# Swapping side chains on a nanobody against lactose-specific enzyme IIA

The target was the lactose-specific phosphotransferase enzyme IIA component from Bacillales: MDGIELASFEIISSVGAARSSIMEAMQFARQGQFKRAYEKIDEANAYLSDGHKKHVELIQKESSGDQITVTILFMHAEDQFMTTYSLRDVTYEMIAIWEELKSEERPRVK

The starting binder was this nanobody: DVQLQASGGGSVQAGGSLRLSCVASQNITRFNMIGWYRQVPGSQRERVALIAKNFLIYAGSVEGRFTISRDNAKNSIYLQMNNLKPEDSAVYYCRAVNFFEYWGQGTQVTVSS

Predicted starting complex, target first:
Amino acid sequence: MDGIELASFEIISSVGAARSSIMEAMQFARQGQFKRAYEKIDEANAYLSDGHKKHVELIQKESSGDQITVTILFMHAEDQFMTTYSLRDVTYEMIAIWEELKSEERPRVK
Amino acid sequence: DVQLQASGGGSVQAGGSLRLSCVASQNITRFNMIGWYRQVPGSQRERVALIAKNFLIYAGSVEGRFTISRDNAKNSIYLQMNNLKPEDSAVYYCRAVNFFEYWGQGTQVTVSS
């Protein structure tokens, strides 16, 4: 298995683990367990970091003049990677919003 | 890009205190998560303390003894470590996360019995 295919599979694997942690974070937040929710987001960050290392390595090869062959598998890995980063950032903000709504035990417009 | 410079490590006797500092090259209010991790050789890095939005999150083994704080004006985060134990000996890394994560170079803490 060559370097771009291996990197693509590793990205897809890490992204799957990150997405699972993000979904667990949402479940903890819905239960009011906001500290645990943020711990799960941080767990997702670790999984995304593993995938990001492979992504950076490929960018550095291309910047140094090495041409990389774009495969459908690599494009799929890239899509999964970027959409999961977006999901993490949206989920982070959703947890903060849910925390804010729980703090509405003090009055404000609703 | 983001640079994180950690300092404040050293050697202390058990029961002693140390204060770690980490200075960022960018405004730290732009990070979603900032905190401290530690690593003993041969082990994975473990989370020690984390600031996420308005929450301070501590590893159970350090809760009540360590305090994380930040000073946005100085682009700095701190870890006050009190009542240090030999098992707290490790390299301590600061970490900041926005879209990507960034790590400092680490500072060694050694606690003697």

The site lay across the target's helices, where aromatic residues (Tyr38, Tyr85, Tyr92) sat among acidic ones (Glu39, Asp42, Asp89, Glu93, Glu99). The nanobody met it with all three CDR loops and part of its framework. Numbering runs sequentially along each chain rather than by an antibody scheme.

No experiments stand behind these structures or binding outcomes; all are predictions. Each step changed the binder's best design so far, the baseline, and only improvements were carried forward.

## Step 1: arginine in place of Asn32

Asn32, in CDR1, rested against target Tyr92 and hydrogen-bonded to it through the backbone. The thing to know about arginine here is that it strengthened the predicted interaction, making this the new baseline.

Arg32 stayed against Tyr92 and formed a salt bridge with target Glu93, suggesting that a long, positive side chain suited this acidic patch. Elsewhere, binder Leu56 gained a backbone hydrogen bond to target Lys35, while binder Arg47 lost its bridge to target Glu39 and binder Lys53 let go of Tyr92.

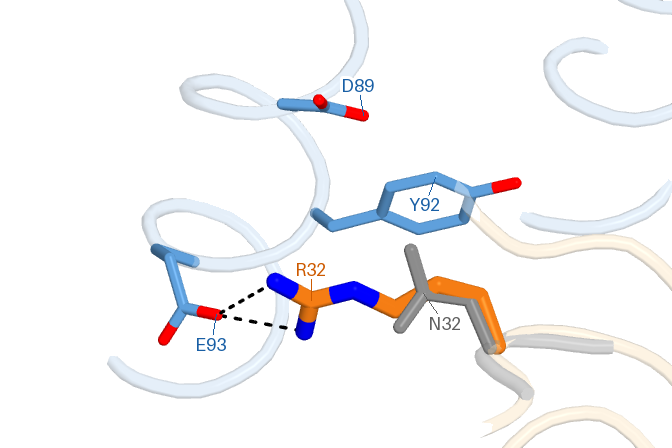
Arginine in place of Asn32 beside target Asp89, Tyr92 and Glu93, with the old side chain gray, the new one orange and target residues blue. Here and below, any dashes link polar atoms that lie close in one sampled model; a bond that most other predictions lack is treated as absent in the text.

## Step 2: tyrosine in place of Asn54

Asn54, in CDR2, only grazed target Glu99. Per the model, tyrosine probably lowered affinity a great deal.

Tyr54 made the same faint contact, so the contacts did not explain the drop.

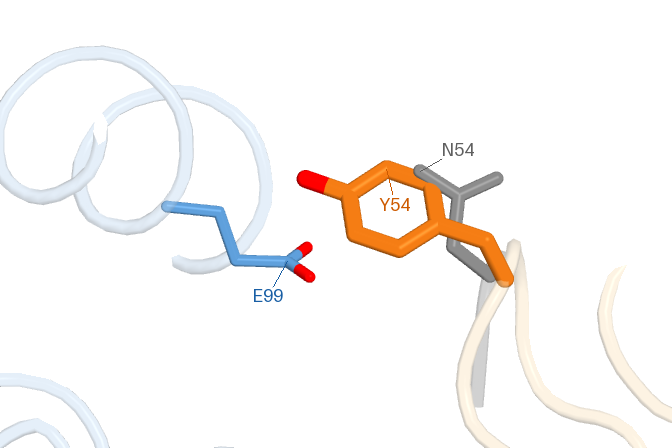
Tyrosine in place of Asn54, with target Glu99.

## Step 3: methionine in place of Phe99

Phe99, in CDR3, leaned on target Tyr85 and made a backbone hydrogen bond to target Arg88. With methionine there, the binder's predicted affinity held steady.

Both contacts survived, so a flexible hydrophobic chain could apparently stand in for the ring.

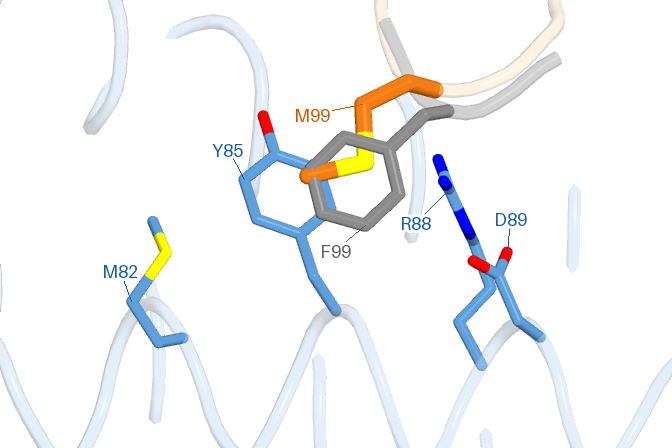
Methionine in place of Phe99, with target Met82, Tyr85, Arg88 and Asp89.

## Step 4: tyrosine in place of Phe100

Phe100, next along CDR3, also lay against target Tyr85. What tyrosine did to modelled binding was essentially nothing, and the baseline stood.

Tyr100 touched target His52 as well as Tyr85. The ring that both side chains share probably mattered more than the added hydroxyl.

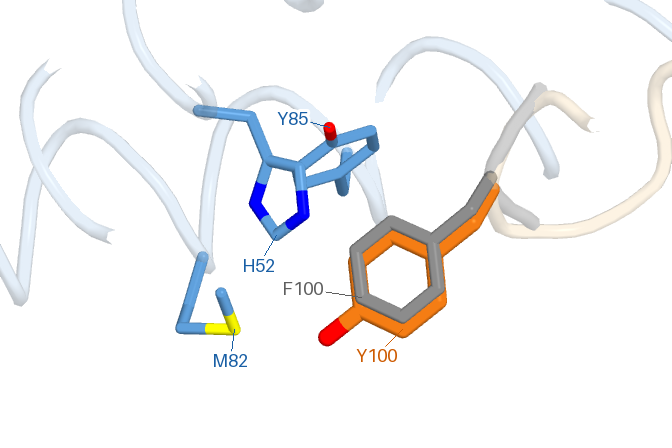
Tyrosine in place of Phe100, with target His52, Met82 and Tyr85.

## Step 5: tyrosine in place of Arg32, arginine in place of Asn54, tyrosine in place of Phe100

Arg32 had engaged target Tyr92 and Glu93, Asn54 had brushed target Glu99, and Phe100 had met target Tyr85. This variant fell far short of the baseline in predicted binding.

Tyr32 kept Tyr92 and hydrogen-bonded to target Asp89, but the Glu93 salt bridge vanished. Arg54 formed a bridge to Glu99, and Tyr100 traded Tyr85 for target His52. Losing the charge at 32 was a plausible cause, though the swaps could not be separated.

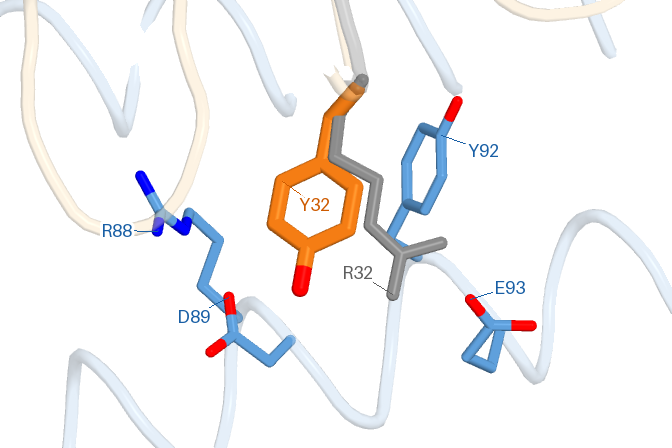
Tyrosine in place of Arg32, with target Arg88, Asp89, Tyr92 and Glu93.

## Step 6: leucine in place of Ala52

Ala52, in CDR2, sat against target Tyr38. The thing to know about leucine is that it sharply weakened the predicted interaction.

The model could no longer place the binder reliably. The space beside Tyr38 was probably too tight for so large a side chain.

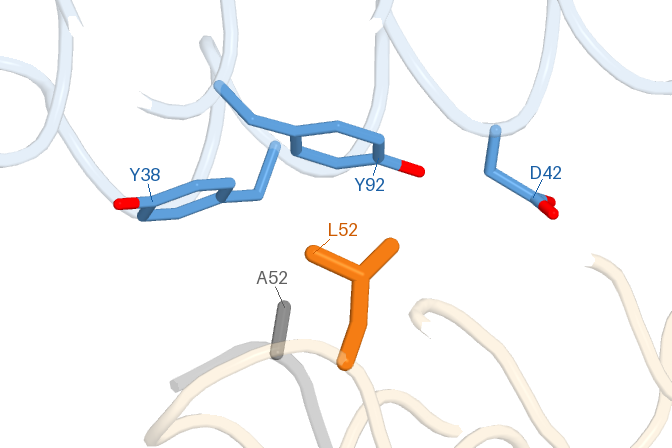
Leucine in place of Ala52, with target Tyr38, Asp42 and Tyr92.

## Step 7: glutamate in place of Phe55

Phe55, in CDR2, touched target Phe34, Lys35, Tyr38 and Glu99. Per the model, glutamate probably boosted affinity, and it joined the baseline.

Glu55 kept all but the Phe34 contact, yet put a negative charge near Glu99, so its own contacts hardly explained the gain. The positive Lys35 may have offset that repulsion. Meanwhile, binder Arg32 added a salt bridge to target Asp89 and a backbone hydrogen bond to target Tyr92, hinting at a better fit overall.

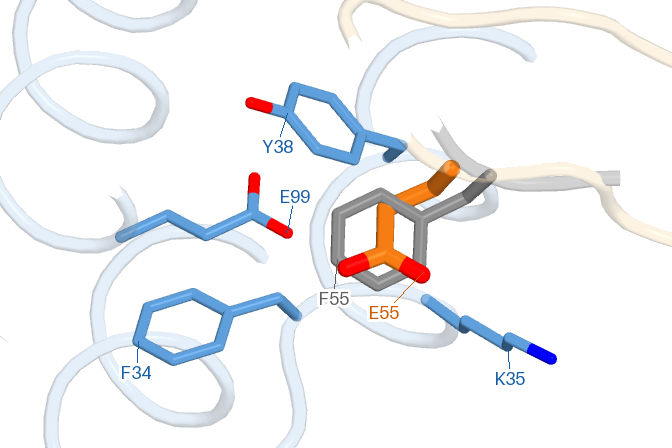
Glutamate in place of Phe55, with target Phe34, Lys35, Tyr38 and Glu99.

## Step 8: phenylalanine in place of Met33, arginine in place of Asn54, tyrosine in place of Phe100

Met33, in CDR1, nestled among target Tyr38, Ile41, Asp42 and Tyr92. Asn54 had no lasting partner, and Phe100 now touched target His52 and Tyr85. With all three swaps, predicted affinity rose, and the trio entered the baseline.

Phe33 and Tyr100 kept their predecessors' partners, Arg54 settled against target Glu99 and Glu100, and binder Lys53 returned to Tyr92. A ring between tyrosines and a positive charge beside glutamates both made chemical sense, but neither was tested alone. Arg54 and Tyr100 had also appeared in step 5, so their context evidently mattered.

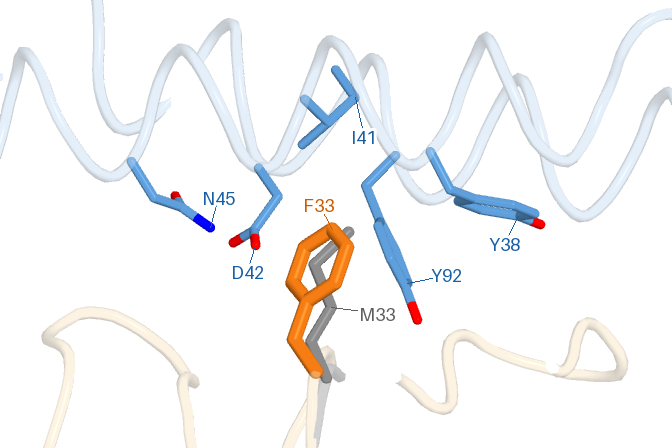
Phenylalanine in place of Met33, with target Tyr38, Ile41, Asp42 and Tyr92.

## Step 9: aspartate in place of Arg32, leucine in place of Glu55, glutamate in place of Asn98

Arg32 had bridged target Asp89 and Glu93, and Glu55 had touched target Phe34, Lys35, Tyr38 and Glu99. Asn98, in CDR3, made a backbone hydrogen bond to target Arg88. What this variant did to computed binding was reduce it severely.

Asp32 lost the bridges and faced Asp89 with a like charge. Leu55 kept only Lys35 and Tyr38, binder Arg54 slipped off Glu99, and Glu98 preserved the backbone bond. Charge reversal at 32 was the likeliest culprit, though it was not isolated.

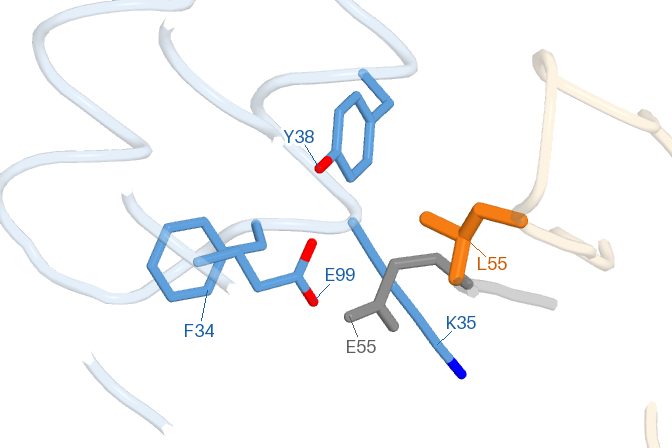
Leucine in place of Glu55, with target Phe34, Lys35, Tyr38 and Glu99.

## Step 10: lysine in place of Ala52, proline in place of Ile57, isoleucine in place of Val97

In CDR2, Ala52 had met target Tyr38, and Ile57 target Lys35 and Glu39. Val97, in CDR3, only skimmed target Asp42, Asn45 and Arg88. This binder underperformed the baseline by a wide margin in predicted binding.

No dependable arrangement emerged. Lysine may have crowded position 52, as leucine seemed to, and proline may have distorted the backbone.

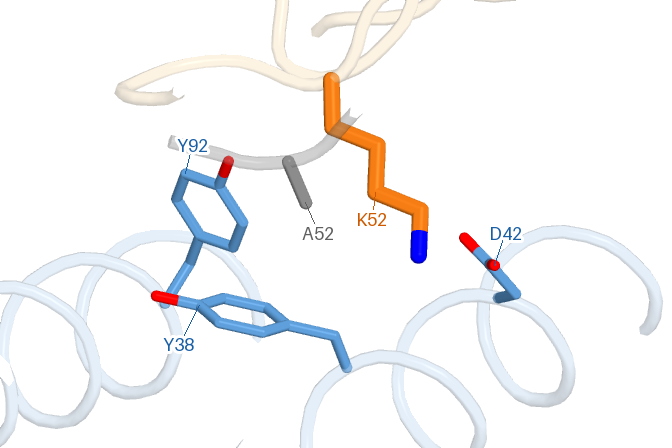
Lysine in place of Ala52, with target Tyr38, Asp42 and Tyr92.

## Step 11: threonine in place of Arg54, leucine in place of Arg95, tyrosine in place of Phe99

Arg54 had lain against target Glu99 and Glu100, CDR3's Arg95 had bridged target Asp42, and Phe99 had engaged target Tyr85 and Arg88. The thing to know about these swaps is that they greatly weakened the modelled interaction.

The binder's placement became uncertain. Removing two positive charges that faced acidic residues could account for that, although Tyr99 could not be cleared.

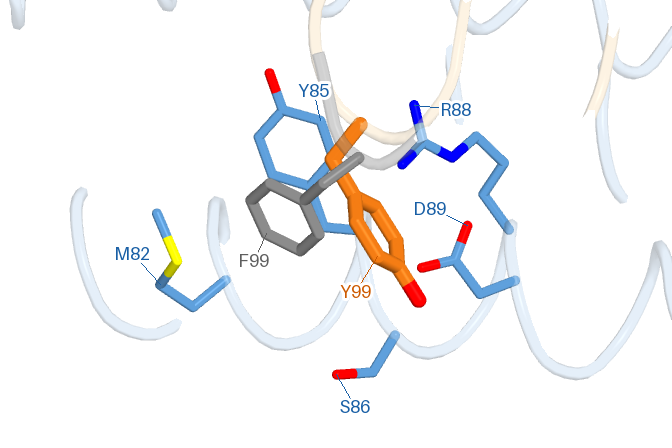
Tyrosine in place of Phe99, laid onto the earlier design's pose, with target Tyr85, Arg88 and Asp89.

## Step 12: serine in place of Tyr100

Tyr100 had rested on target His52 and Tyr85. Per the model, serine probably cut affinity steeply.

Ser100 found no stable partner, and the binder shifted. Its Arg47 stopped packing against target Glu39, and its Lys53 and Leu56 lost backbone bonds to target Tyr92 and Lys35. Since phenylalanine and tyrosine had performed alike, a large ring here likely helped anchor the whole interface.

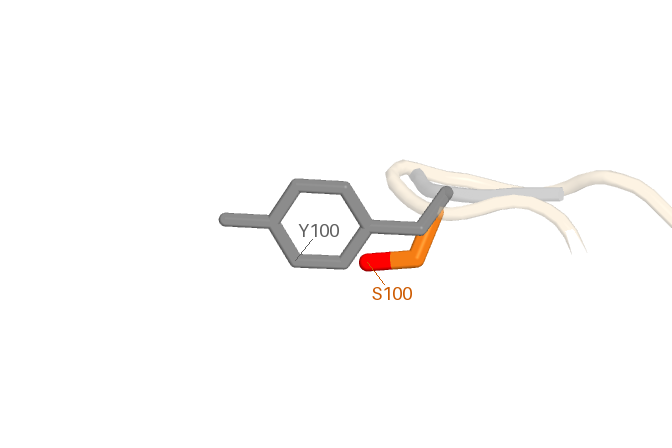
Serine in place of Tyr100, with the old binder laid onto the new pose and no target residue near enough to draw.

## Step 13: methionine in place of Phe99

Phe99 still contacted target Tyr85 and Arg88 in the current baseline. With methionine there, expected affinity again stayed level, and phenylalanine remained.

Met99 reproduced both contacts, as in step 3. A backbone hydrogen bond needs no particular side chain, which may partly explain the tolerance.

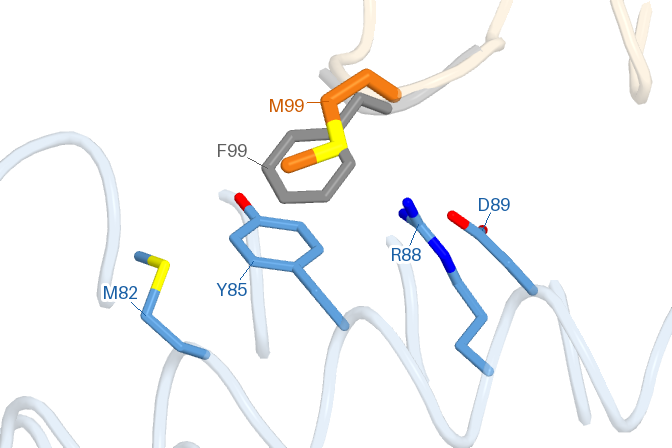
Methionine in place of Phe99, with target Met82, Tyr85, Arg88 and Asp89.

## Step 14: tyrosine in place of Phe33, leucine in place of Ile57, methionine in place of Tyr100

Phe33 had sat among target Tyr38, Ile41, Asp42 and Tyr92. Ile57 had touched target Lys35 and Glu39, and Tyr100 target His52 and Tyr85. What this combination did to predicted binding was reduce it drastically.

The model offered no trustworthy complex to inspect. A hydroxyl in the snug space at 33 or the missing ring at 100 could have been responsible, as could the altered branching at 57.

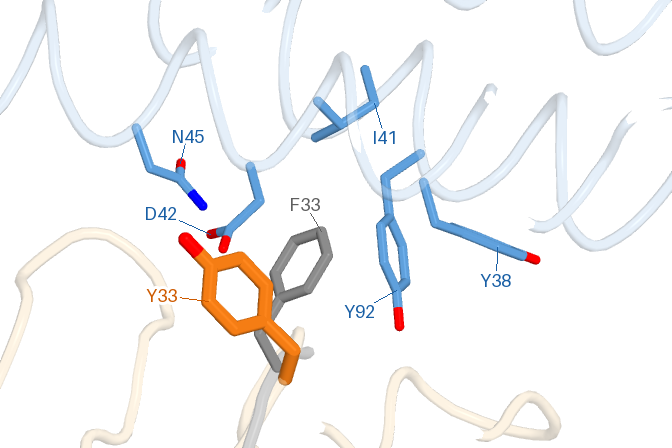
Tyrosine in place of Phe33, laid onto the earlier design's pose, with target Tyr38, Ile41, Asp42 and Tyr92.

## Step 15: valine in place of Ala52

Ala52 still lay against target Tyr38. The binder carrying valine roughly matched the baseline in computed binding, so alanine stayed.

Val52 reached target Tyr92 as well, and binder Val97 met target Asn45. In exchange, binder Leu50 left target Asp42 and binder Lys53 lost its backbone bond to Tyr92. There seemed to be room for valine, though not for leucine.

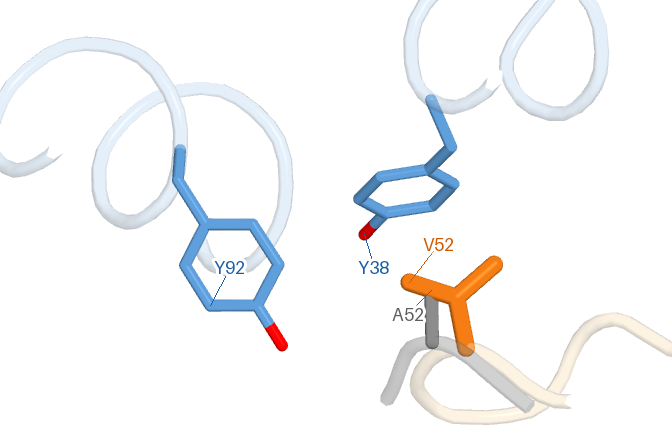
Valine in place of Ala52, with target Tyr38 and Tyr92.

## Step 16: isoleucine in place of Leu50, tyrosine in place of Arg95, tryptophan in place of Phe99

CDR2's Leu50 had pressed against target Asp42, Arg95 had bridged the same residue, and Phe99 had engaged target Tyr85 and Arg88. The thing to know about this set is that it weakened the predicted interaction.

Ile50 lost touch with the target, Tyr95 offered Asp42 a hydrogen bond instead of a salt bridge, and Trp99 added contact with target Asp89. Binder Glu101 came near the like-charged Asp42, and binder Arg47 lost its bridge to target Glu39. Poorer charge pairing may have outweighed the extra packing, though no swap was isolated.

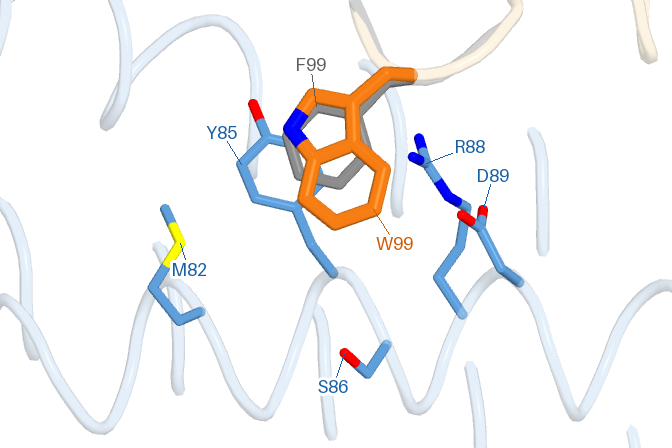
Tryptophan in place of Phe99, with target Tyr85, Arg88 and Asp89.

## Step 17: histidine in place of Ile57, tryptophan in place of Phe99, tryptophan in place of Tyr100

Ile57 had touched target Lys35 and Glu39, while Phe99 and Tyr100 had shared target Tyr85. Per the model, these swaps probably lowered affinity substantially.

No convincing binding position was found. Adjacent tryptophans may have overcrowded CDR3, but the histidine could also have been to blame.

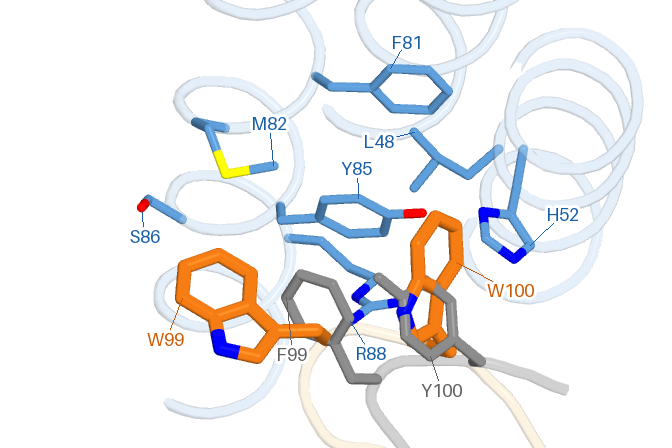
Tryptophans in place of Phe99 and Tyr100, with target His52, Phe81, Met82, Tyr85 and Arg88.

## What this target wants from a binder

The best design came from step 8: DVQLQASGGGSVQAGGSLRLSCVASQNITRFRFIGWYRQVPGSQRERVALIAKRELIYAGSVEGRFTISRDNAKNSIYLQMNNLKPEDSAVYYCRAVNFYEYWGQGTQVTVSS

It differed from the start by Arg32, Phe33, Arg54, Glu55 and Tyr100. Its predicted binding was far better, and its interface was modelled with confidence.

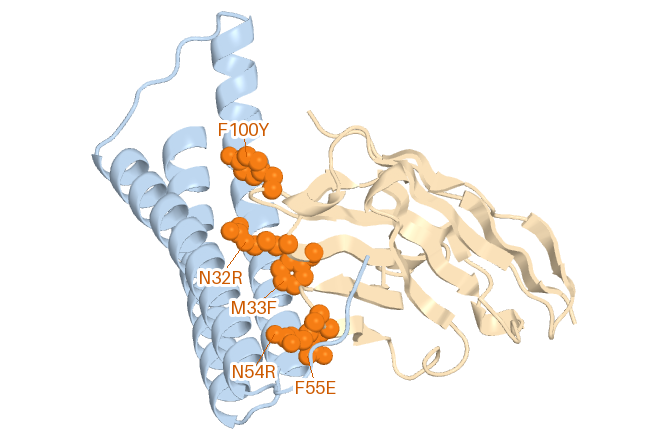
The final complex, with the target pale blue, the binder pale orange and side chains that differ from the start as orange spheres.

The predictions favored positive charges facing the target's acids. Binder Arg32, paired with target Asp89 and Glu93, had the clearest support. Binder Arg47 and Arg95 converged on target Asp42, binder Lys53 bridged target Glu93, and binder Arg54 lay by target Glu99 and Glu100. Position 55 was an exception, preferring glutamate to phenylalanine for unclear reasons.

They also favored well-fitted packing against the target's tyrosines. The best binder put phenylalanine at 33, between Tyr38 and Tyr92. It needed something small at 52, alanine or valine, and did well with phenylalanine or methionine at 99 and phenylalanine or tyrosine at 100.

The predictions argued against leucine at 52, tyrosine at 54 and serine at 100, each very costly on its own. Designs that gave up Arg32, Arg95 or Ile57 also fared worse, but always alongside other swaps, making those warnings less certain.